Designing a nanobody against a YD repeat-containing protein

Our target is a YD repeat-containing protein from Pseudomonadota, possibly just one domain of it. Its site is a largely hydrophobic set of strands beside a loop.

The target sequence is: MAEEPSGTCRYFVTYSGVKLPLRLLNELDASQLENRNTYFRGYFDDQDHLVKLQKIVYSEIEMEHRYTYQSDGRLKHAEIIDAEGEVTAMAFD

We start from this 115-residue nanobody: EVQLVESGGGLVQAGESLRLSCAASGSIGKIYIMGWYRQPPGKQREGVAAILLGFFPMYAESVKGRFAISKANAKNTVYLQMNSLRPEDTAVYYCKVESDRGDYWGQGTQVTVSS

This is the structural model for those sequences.
């Protein structure tokens, strides 16, 4: 049995914004995924902060963002993982 | 020394287009995000469009479908194609680079859209 992922998993059509973290938009329920080739999967912590997003294309993760936050809610760190698994880390102060 | 050189601003009529460019040079380091912010008259500076890691475009909702950002291959240069311009797009537009060495801002270029 797979471990339950931490946080809340939700699905979205798209995103907005010009800085990180991205804002996911147009939430979908699970039945709306059956005929979609492209969508976003977002994981949120107990304080409703986006901690991981994944762009899904043809059932594969094309890109993943991982976010961590300061205690005041400001973004502390981001990792961007591409389809080949290459990781770029960013720190925010 | 780091330099951001913007060009392409000007005065246009509503519905027309402009293309901005920003060329980054010097010891910038690894560019994480490169793009554009704007400051409308009497308002705070706001994000417009940016490219994450040279390949992932990002847009403010107010410009989606009208503006397109692109990056020149092999150069640290981004372009902002601004179509279907509206009077509320009037602002000073600033190029911004966020890098592992810090954030850099351009001097700004004025865009004025008359009705």
């Amino acid at each position: 049995m797979a471990e339950e992922p931490s946080g809340t998993c939700r699905y979205f059509v798209t995103y907005s914004g010009v800085k990180l973290p991205l804002r996911l938009l147009n939430e979908l329920d699970a039945s709306q995924l059956e005929n979609r080739n492209t969508y976003f999967r977002g994981y949120f912590d107990d304080q409703d902060h986006l901690v991981k997003l994944q762009k899904i294309v043809y059932s594969e993760i094309e890109m993943e963002h991982r976010y961590t936050y300061q205690s005041d809610g400001r973004l502390k760190h981001a990792e961007i993982i591409d389809a080949e698994g290459e990781v770029t880390a960013m720190a925010f102060d | 020394e780091v330099q951001l050189v913007e060009s392409g601003g000007g005065l246009v009529q509503a519905g027309e287009s402009l293309r901005l460019s920003c060329a980054a040079s010097g010891s910038i380091g690894k560019i994480y995000i490169m793009g554009w912010y704007r400051q409308p008259p009497g308002k705070q500076r706001e994000g417009v469009a940016a490219i994450l890691l040279g390949f992932f475009p990002m847009y403010a909702e107010s410009v989606k479908g009208r503006f397109a950002i692109s990056k020149a291959n092999a150069k640290n240069t981004v372009y902002l194609q601004m179509n279907s311009l509206r009077p509320e797009d009037t602002a000073v537009y600033y190029c911004k680079v966020e890098s592992d060495r810090g954030d850099y801002w351009g001097q700004g270029t004025q865009v004025t859209v008359s009705s």

Numbering runs sequentially along each chain and follows no antibody scheme. All structures and binding effects here are computed, not measured.

At the outset, binder Y32 in CDR1 lies against target T88 and M90. In CDR2, L52 and L53 share target I80 and M90, while F56 and M58 share target Y15 and L22. Binder P57, Y59 and framework K64 form hydrogen bonds around target Y15 and G17. Every substitution is in the binder, and each variant is built from and compared with the current lead, initially this starting design.

Variant 1. After Y32->L + L52->N, the binder is predicted to show a large loss in affinity. Y32 normally covers target T88 and M90, and L52 meets L20, I80 and M90, but this variant has no reliable placement. A polar amide plausibly suits that greasy patch poorly, although we cannot separate the two substitutions.

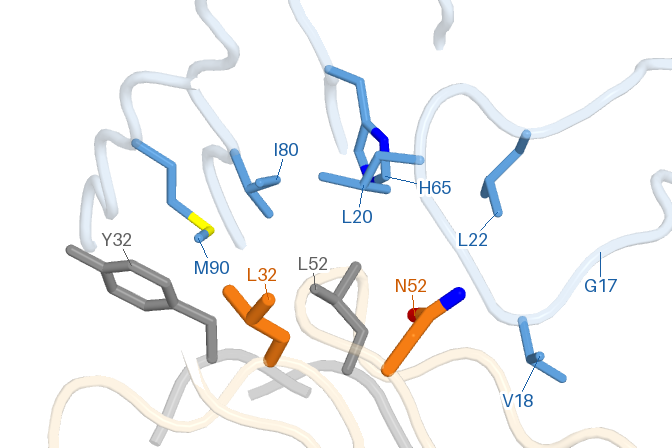
Y32->L + L52->N near target L20, I80 and M90, with old side chains gray, new ones orange and target residues blue. The close-ups each come from a single predicted structure, whose polar contacts are dashed; some don't hold up in repeat predictions, and the text doesn't count them.

Variant 2. The sequence containing L52->V + M58->I is modelled to bind far more loosely. Binder M58 lies across target Y15, V18 and L22 in the lead, and here no trustworthy pose emerges. Both replacements are hydrophobic but branch close to the backbone, so shape and reach may matter.

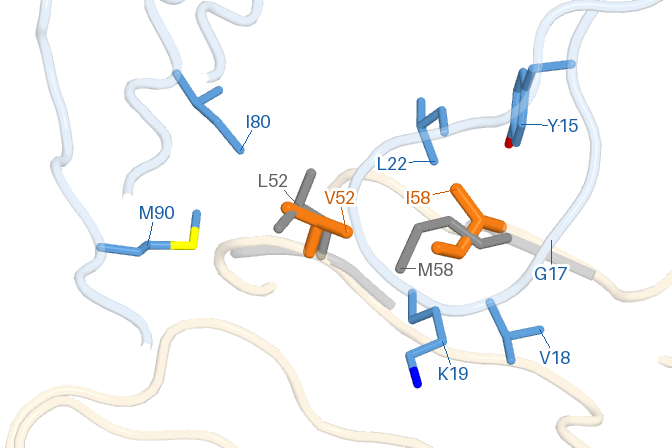
L52->V + M58->I near target Y15, V18, L22, I80 and M90.

Variant 3. L53->A likely favors complex formation. Alanine gives up leucine's contact with target M90 but keeps I80 and T88, and binder F55 now reaches I80. Perhaps the smaller side chain lets CDR2 settle more comfortably against the strands. This becomes the current lead, and A53 is carried forward.

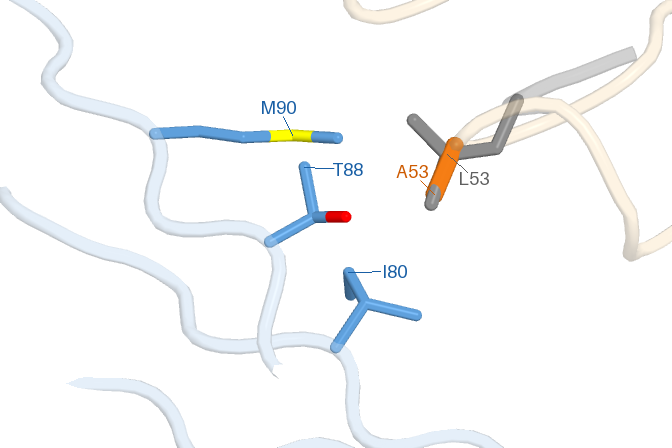
L53->A beside target I80, T88 and M90.

Variant 4. With P57->V, we expect a loss in affinity relative to the current lead. The backbone hydrogen bond to target Y15 survives, and binder F56 even gains H65, so the contacts do not explain the result. Proline may help by restraining the binder's backbone.

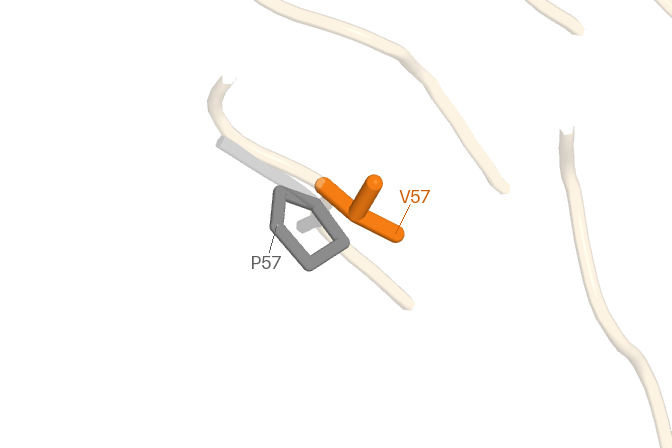
P57->V, with no target residue near enough to be drawn.

Variant 5. The sequence containing Y32->R + F56->W binds far more loosely in the prediction. In the lead, Y32 rests on target M90 and F56 fits among Y15, L22 and M63; the variant cannot be placed with confidence. The new charge, the larger ring or both could be responsible.

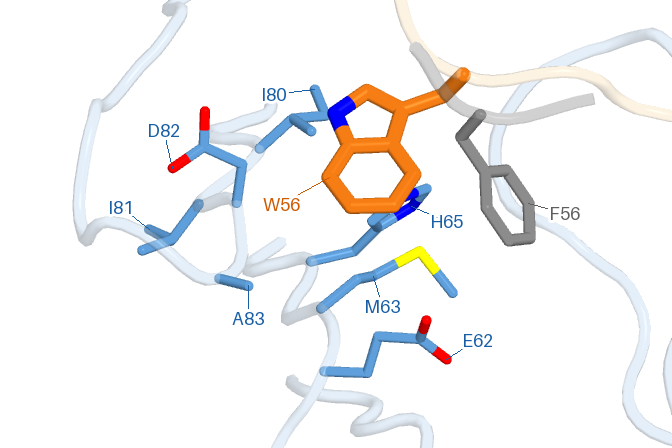
F56->W near target M63, H65 and I80.

Variant 6. F56->N likely disfavors complex formation, and strongly. No dependable pose remains, this time after a single substitution. A small polar amide presumably cannot replace the hydrophobic surface that phenylalanine offers to target Y15, L22 and M63.

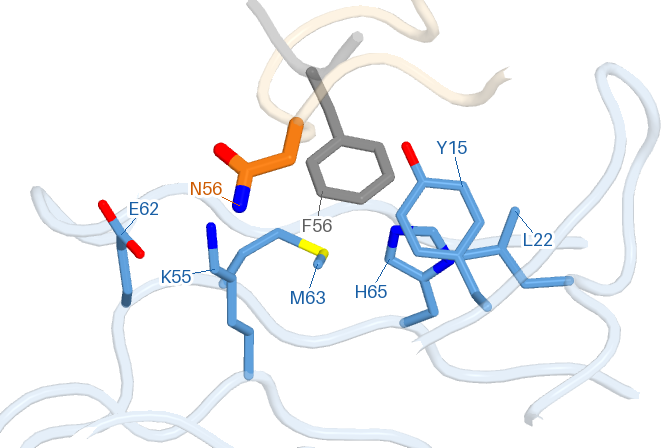
F56->N, laid onto the earlier design's pose, near target Y15, L22 and M63.

Variant 7. After A50->T + L52->Y, the computed affinity falls a long way. In CDR2, A50 only grazes target V18, whereas threonine contacts it and hydrogen-bonds to its backbone. Y52 keeps L20 and M90, adds K19, F92 and a hydrogen bond to the L20 backbone, but leaves I80. The pose shifts, pulling binder Y32 off M90 and A53 off I80 and T88. The new contacts apparently do not make up for the displaced fit.

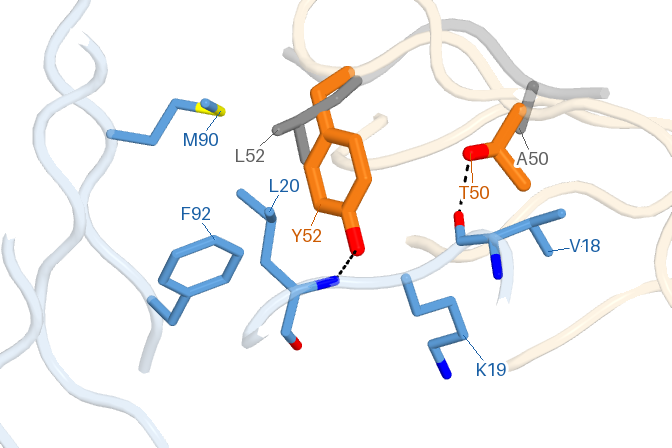
A50->T + L52->Y, with the old binder laid onto the new pose, near target V18, K19, L20, M90 and F92.

Variant 8. The sequence containing L52->I + P57->I is expected to bind much more loosely. I52 holds target L20 but loses I80 and M90, and I57 merely brushes Y15, where proline makes a backbone hydrogen bond. Binder Y59 and K64 also lose their bonds to G17, T14 and Y15. Both the hydrophobic patch and the polar edge suffer, and either substitution may contribute.

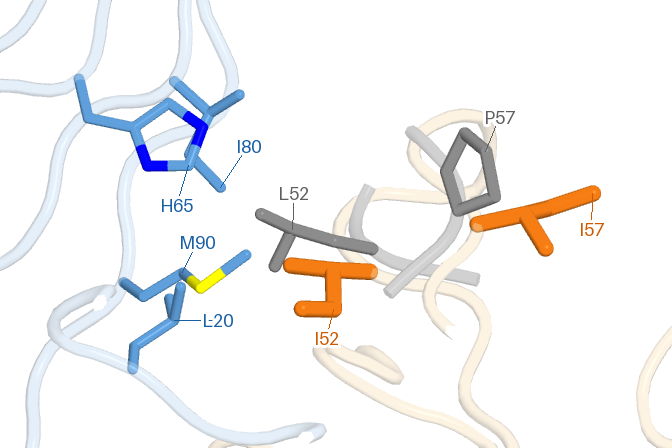
L52->I + P57->I near target L20, H65, I80 and M90.

Variant 9. Y32->K + M58->F likely works heavily against complex formation. There is no credible pose to inspect. Lysine would bring a charge beside target M90, and a rigid ring might fit less well than flexible methionine along Y15, V18 and L22.

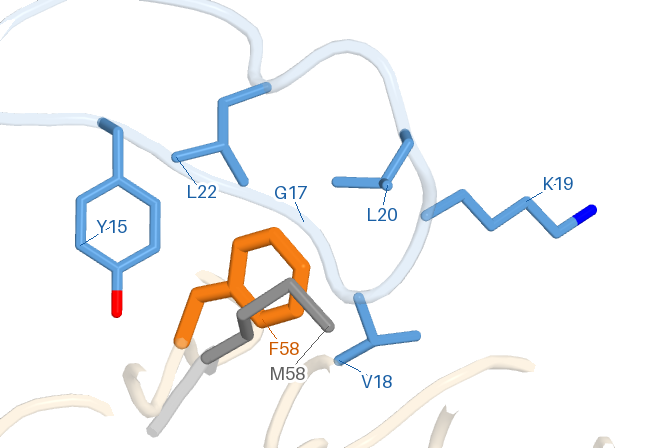
M58->F, laid onto the earlier design's pose, near target Y15, V18 and L22.

Variant 10. With Y32->R alone, the binder shows a large predicted loss in affinity. Arginine still touches target M90, and binder F56, E61 and K64 gain contacts, so contacts alone do not account for the drop. A charge beside methionine may be unwelcome. This also means variant 5 cannot be pinned on its tryptophan.

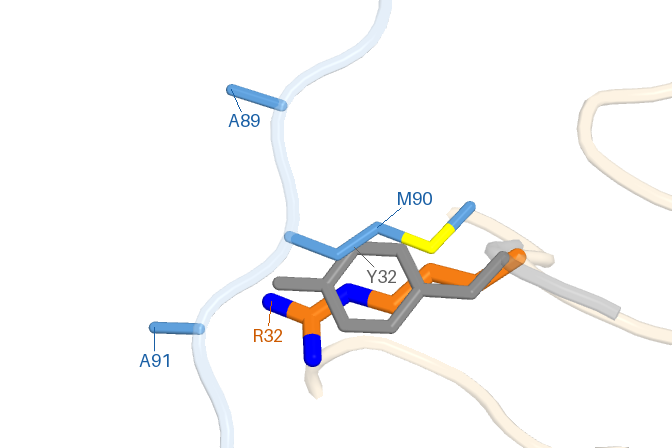
Y32->R beside target A89, M90 and A91.

Variant 11. The sequence containing F55->H is computed to bind far more loosely. In the lead, F55 spans target M63, I80 and D82. Histidine makes no lasting contact, and binder A53 loses I80 too. The smaller, more polar ring seems a poor match for this mostly nonpolar surface.

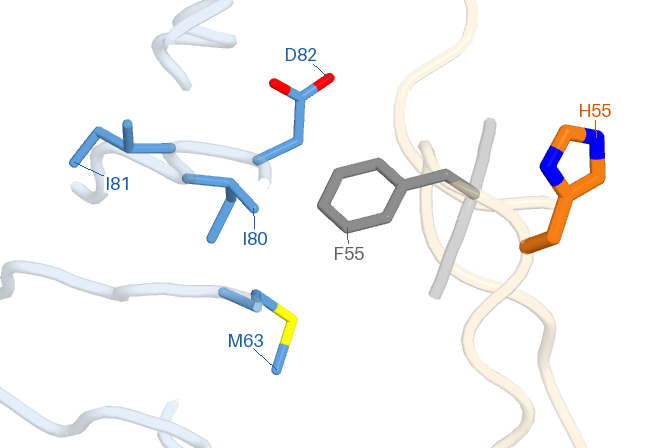
F55->H near target M63, I80 and D82.

Variant 12. F56->Y likely sets complex formation back sharply. Tyrosine retains target M63 but loses Y15 and L22. Binder Y59 trades its backbone bond with G17 for one with Y15, while A53 loses I80 and F55 loses M63. There may simply be no comfortable place for the added hydroxyl.

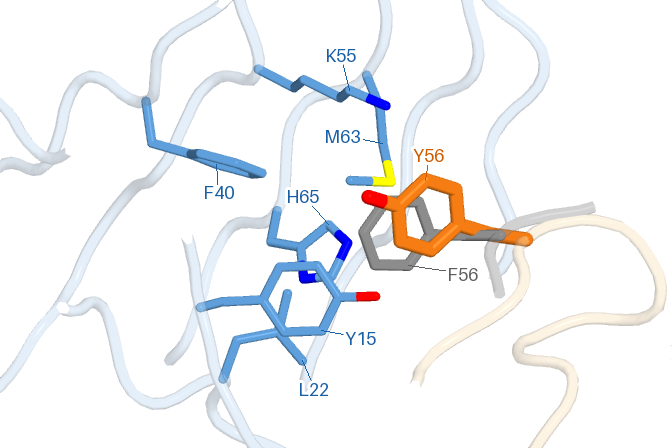
F56->Y near target Y15, L22, M63 and H65.

Variant 13. After M58->N, we predict a large loss in affinity. The model no longer settles on a convincing pose. Asparagine is shorter and more polar than methionine, and probably cannot cover target Y15, V18 and L22 in the same way.

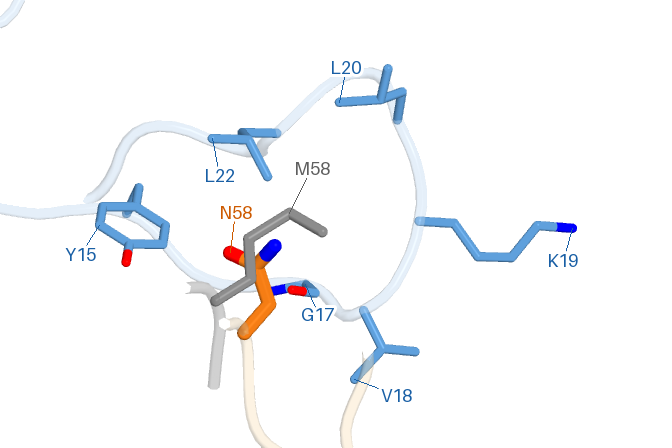
M58->N near target Y15, V18 and L22.

Variant 14. The sequence containing Y32->F is modelled to bind more loosely. Phenylalanine keeps target M90 and adds T88, and tyrosine has no identified hydrogen bond to lose. The contacts leave this decline unexplained.

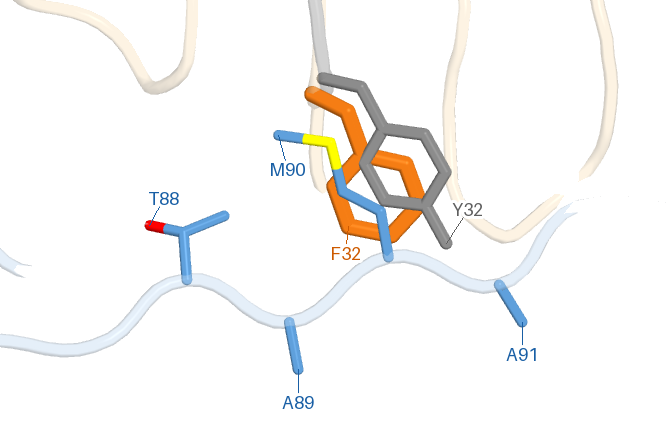
Y32->F beside target T88 and M90.

Variant 15. F55->H + F56->L likely disfavors complex formation. H55 again has no stable contact, and L56 keeps target Y15 and M63 but not L22. Binder A53 loses I80, M58 loses Y15 and K64 loses its bond to T14, although E61 reaches S16. The setback is milder than with F55->H alone, so leucine seems to soften it, for reasons the contacts do not reveal.

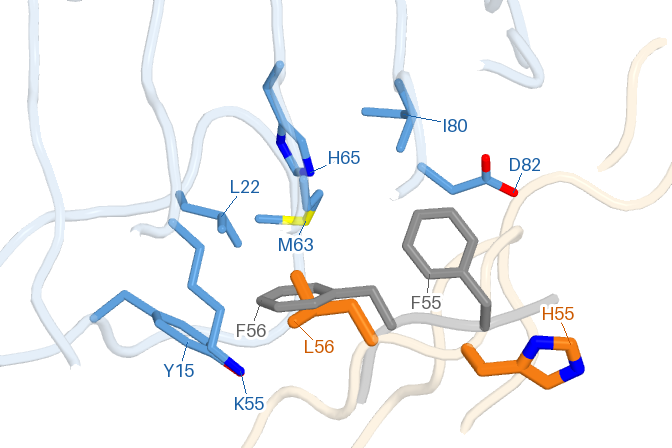
F55->H + F56->L near target Y15, L22, M63, I80 and D82.

Variant 16. After Y32->L + I33->R, the binder is predicted to gain affinity over the current lead. L32 preserves the contact with target M90. Next to it in CDR1, I33 scarcely reaches target V18, whereas arginine, a long hydrogen-bond donor, bonds to the V18 backbone. Binder F56 gains H65, E61 hydrogen-bonds to S16, and M58 moves from Y15 and L22 toward K19. The new bonds are a plausible benefit, but neither substitution is tested alone. Both are carried forward.

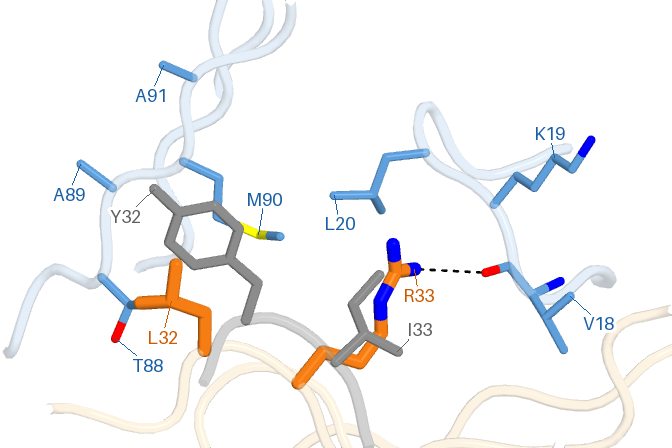
Y32->L + I33->R near target V18, K19, L20 and M90.

The best design overall is variant 16, carrying Y32->L + I33->R + L53->A. Its predicted binding is far better than the starting design's, with moderate confidence in the modelled interface.

Its sequence is: EVQLVESGGGLVQAGESLRLSCAASGSIGKILRMGWYRQPPGKQREGVAAILAGFFPMYAESVKGRFAISKANAKNTVYLQMNSLRPEDTAVYYCKVESDRGDYWGQGTQVTVSS

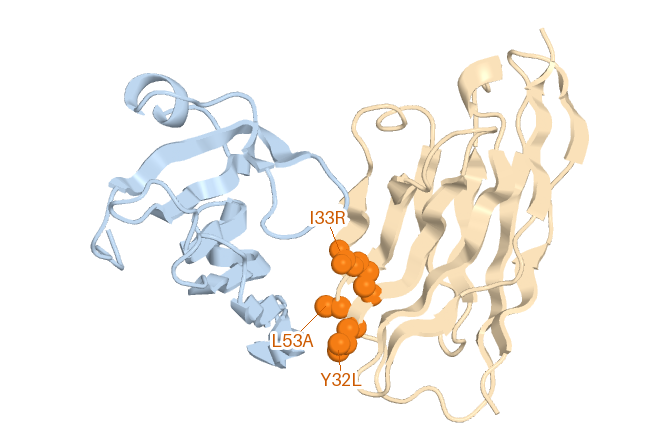
The final complex, with the target pale blue, the binder pale orange and side chains that differ from the start shown as orange spheres.

So what does this target want? The predictions favor a closely fitted hydrophobic center in CDR2: L52 against target L20, I80 and M90, a small residue at 53, F55 over M63 and I80, and F56 among Y15, L22, M63 and H65. They also favor keeping methionine at 58 along the target loop and proline at 57. Leucine at 52 outlasts every alternative, though each comes with a second substitution.

Around that center, the favored design pairs uncharged L32 against target M90 with R33 reaching the V18 backbone. Binder P57, Y59, E61 and K64 supply hydrogen bonds along target T14 to G17. The predictions argue against positive charge at 32, more polar side chains at 55, 56 or 58, and new contacts that come at the cost of the established pose.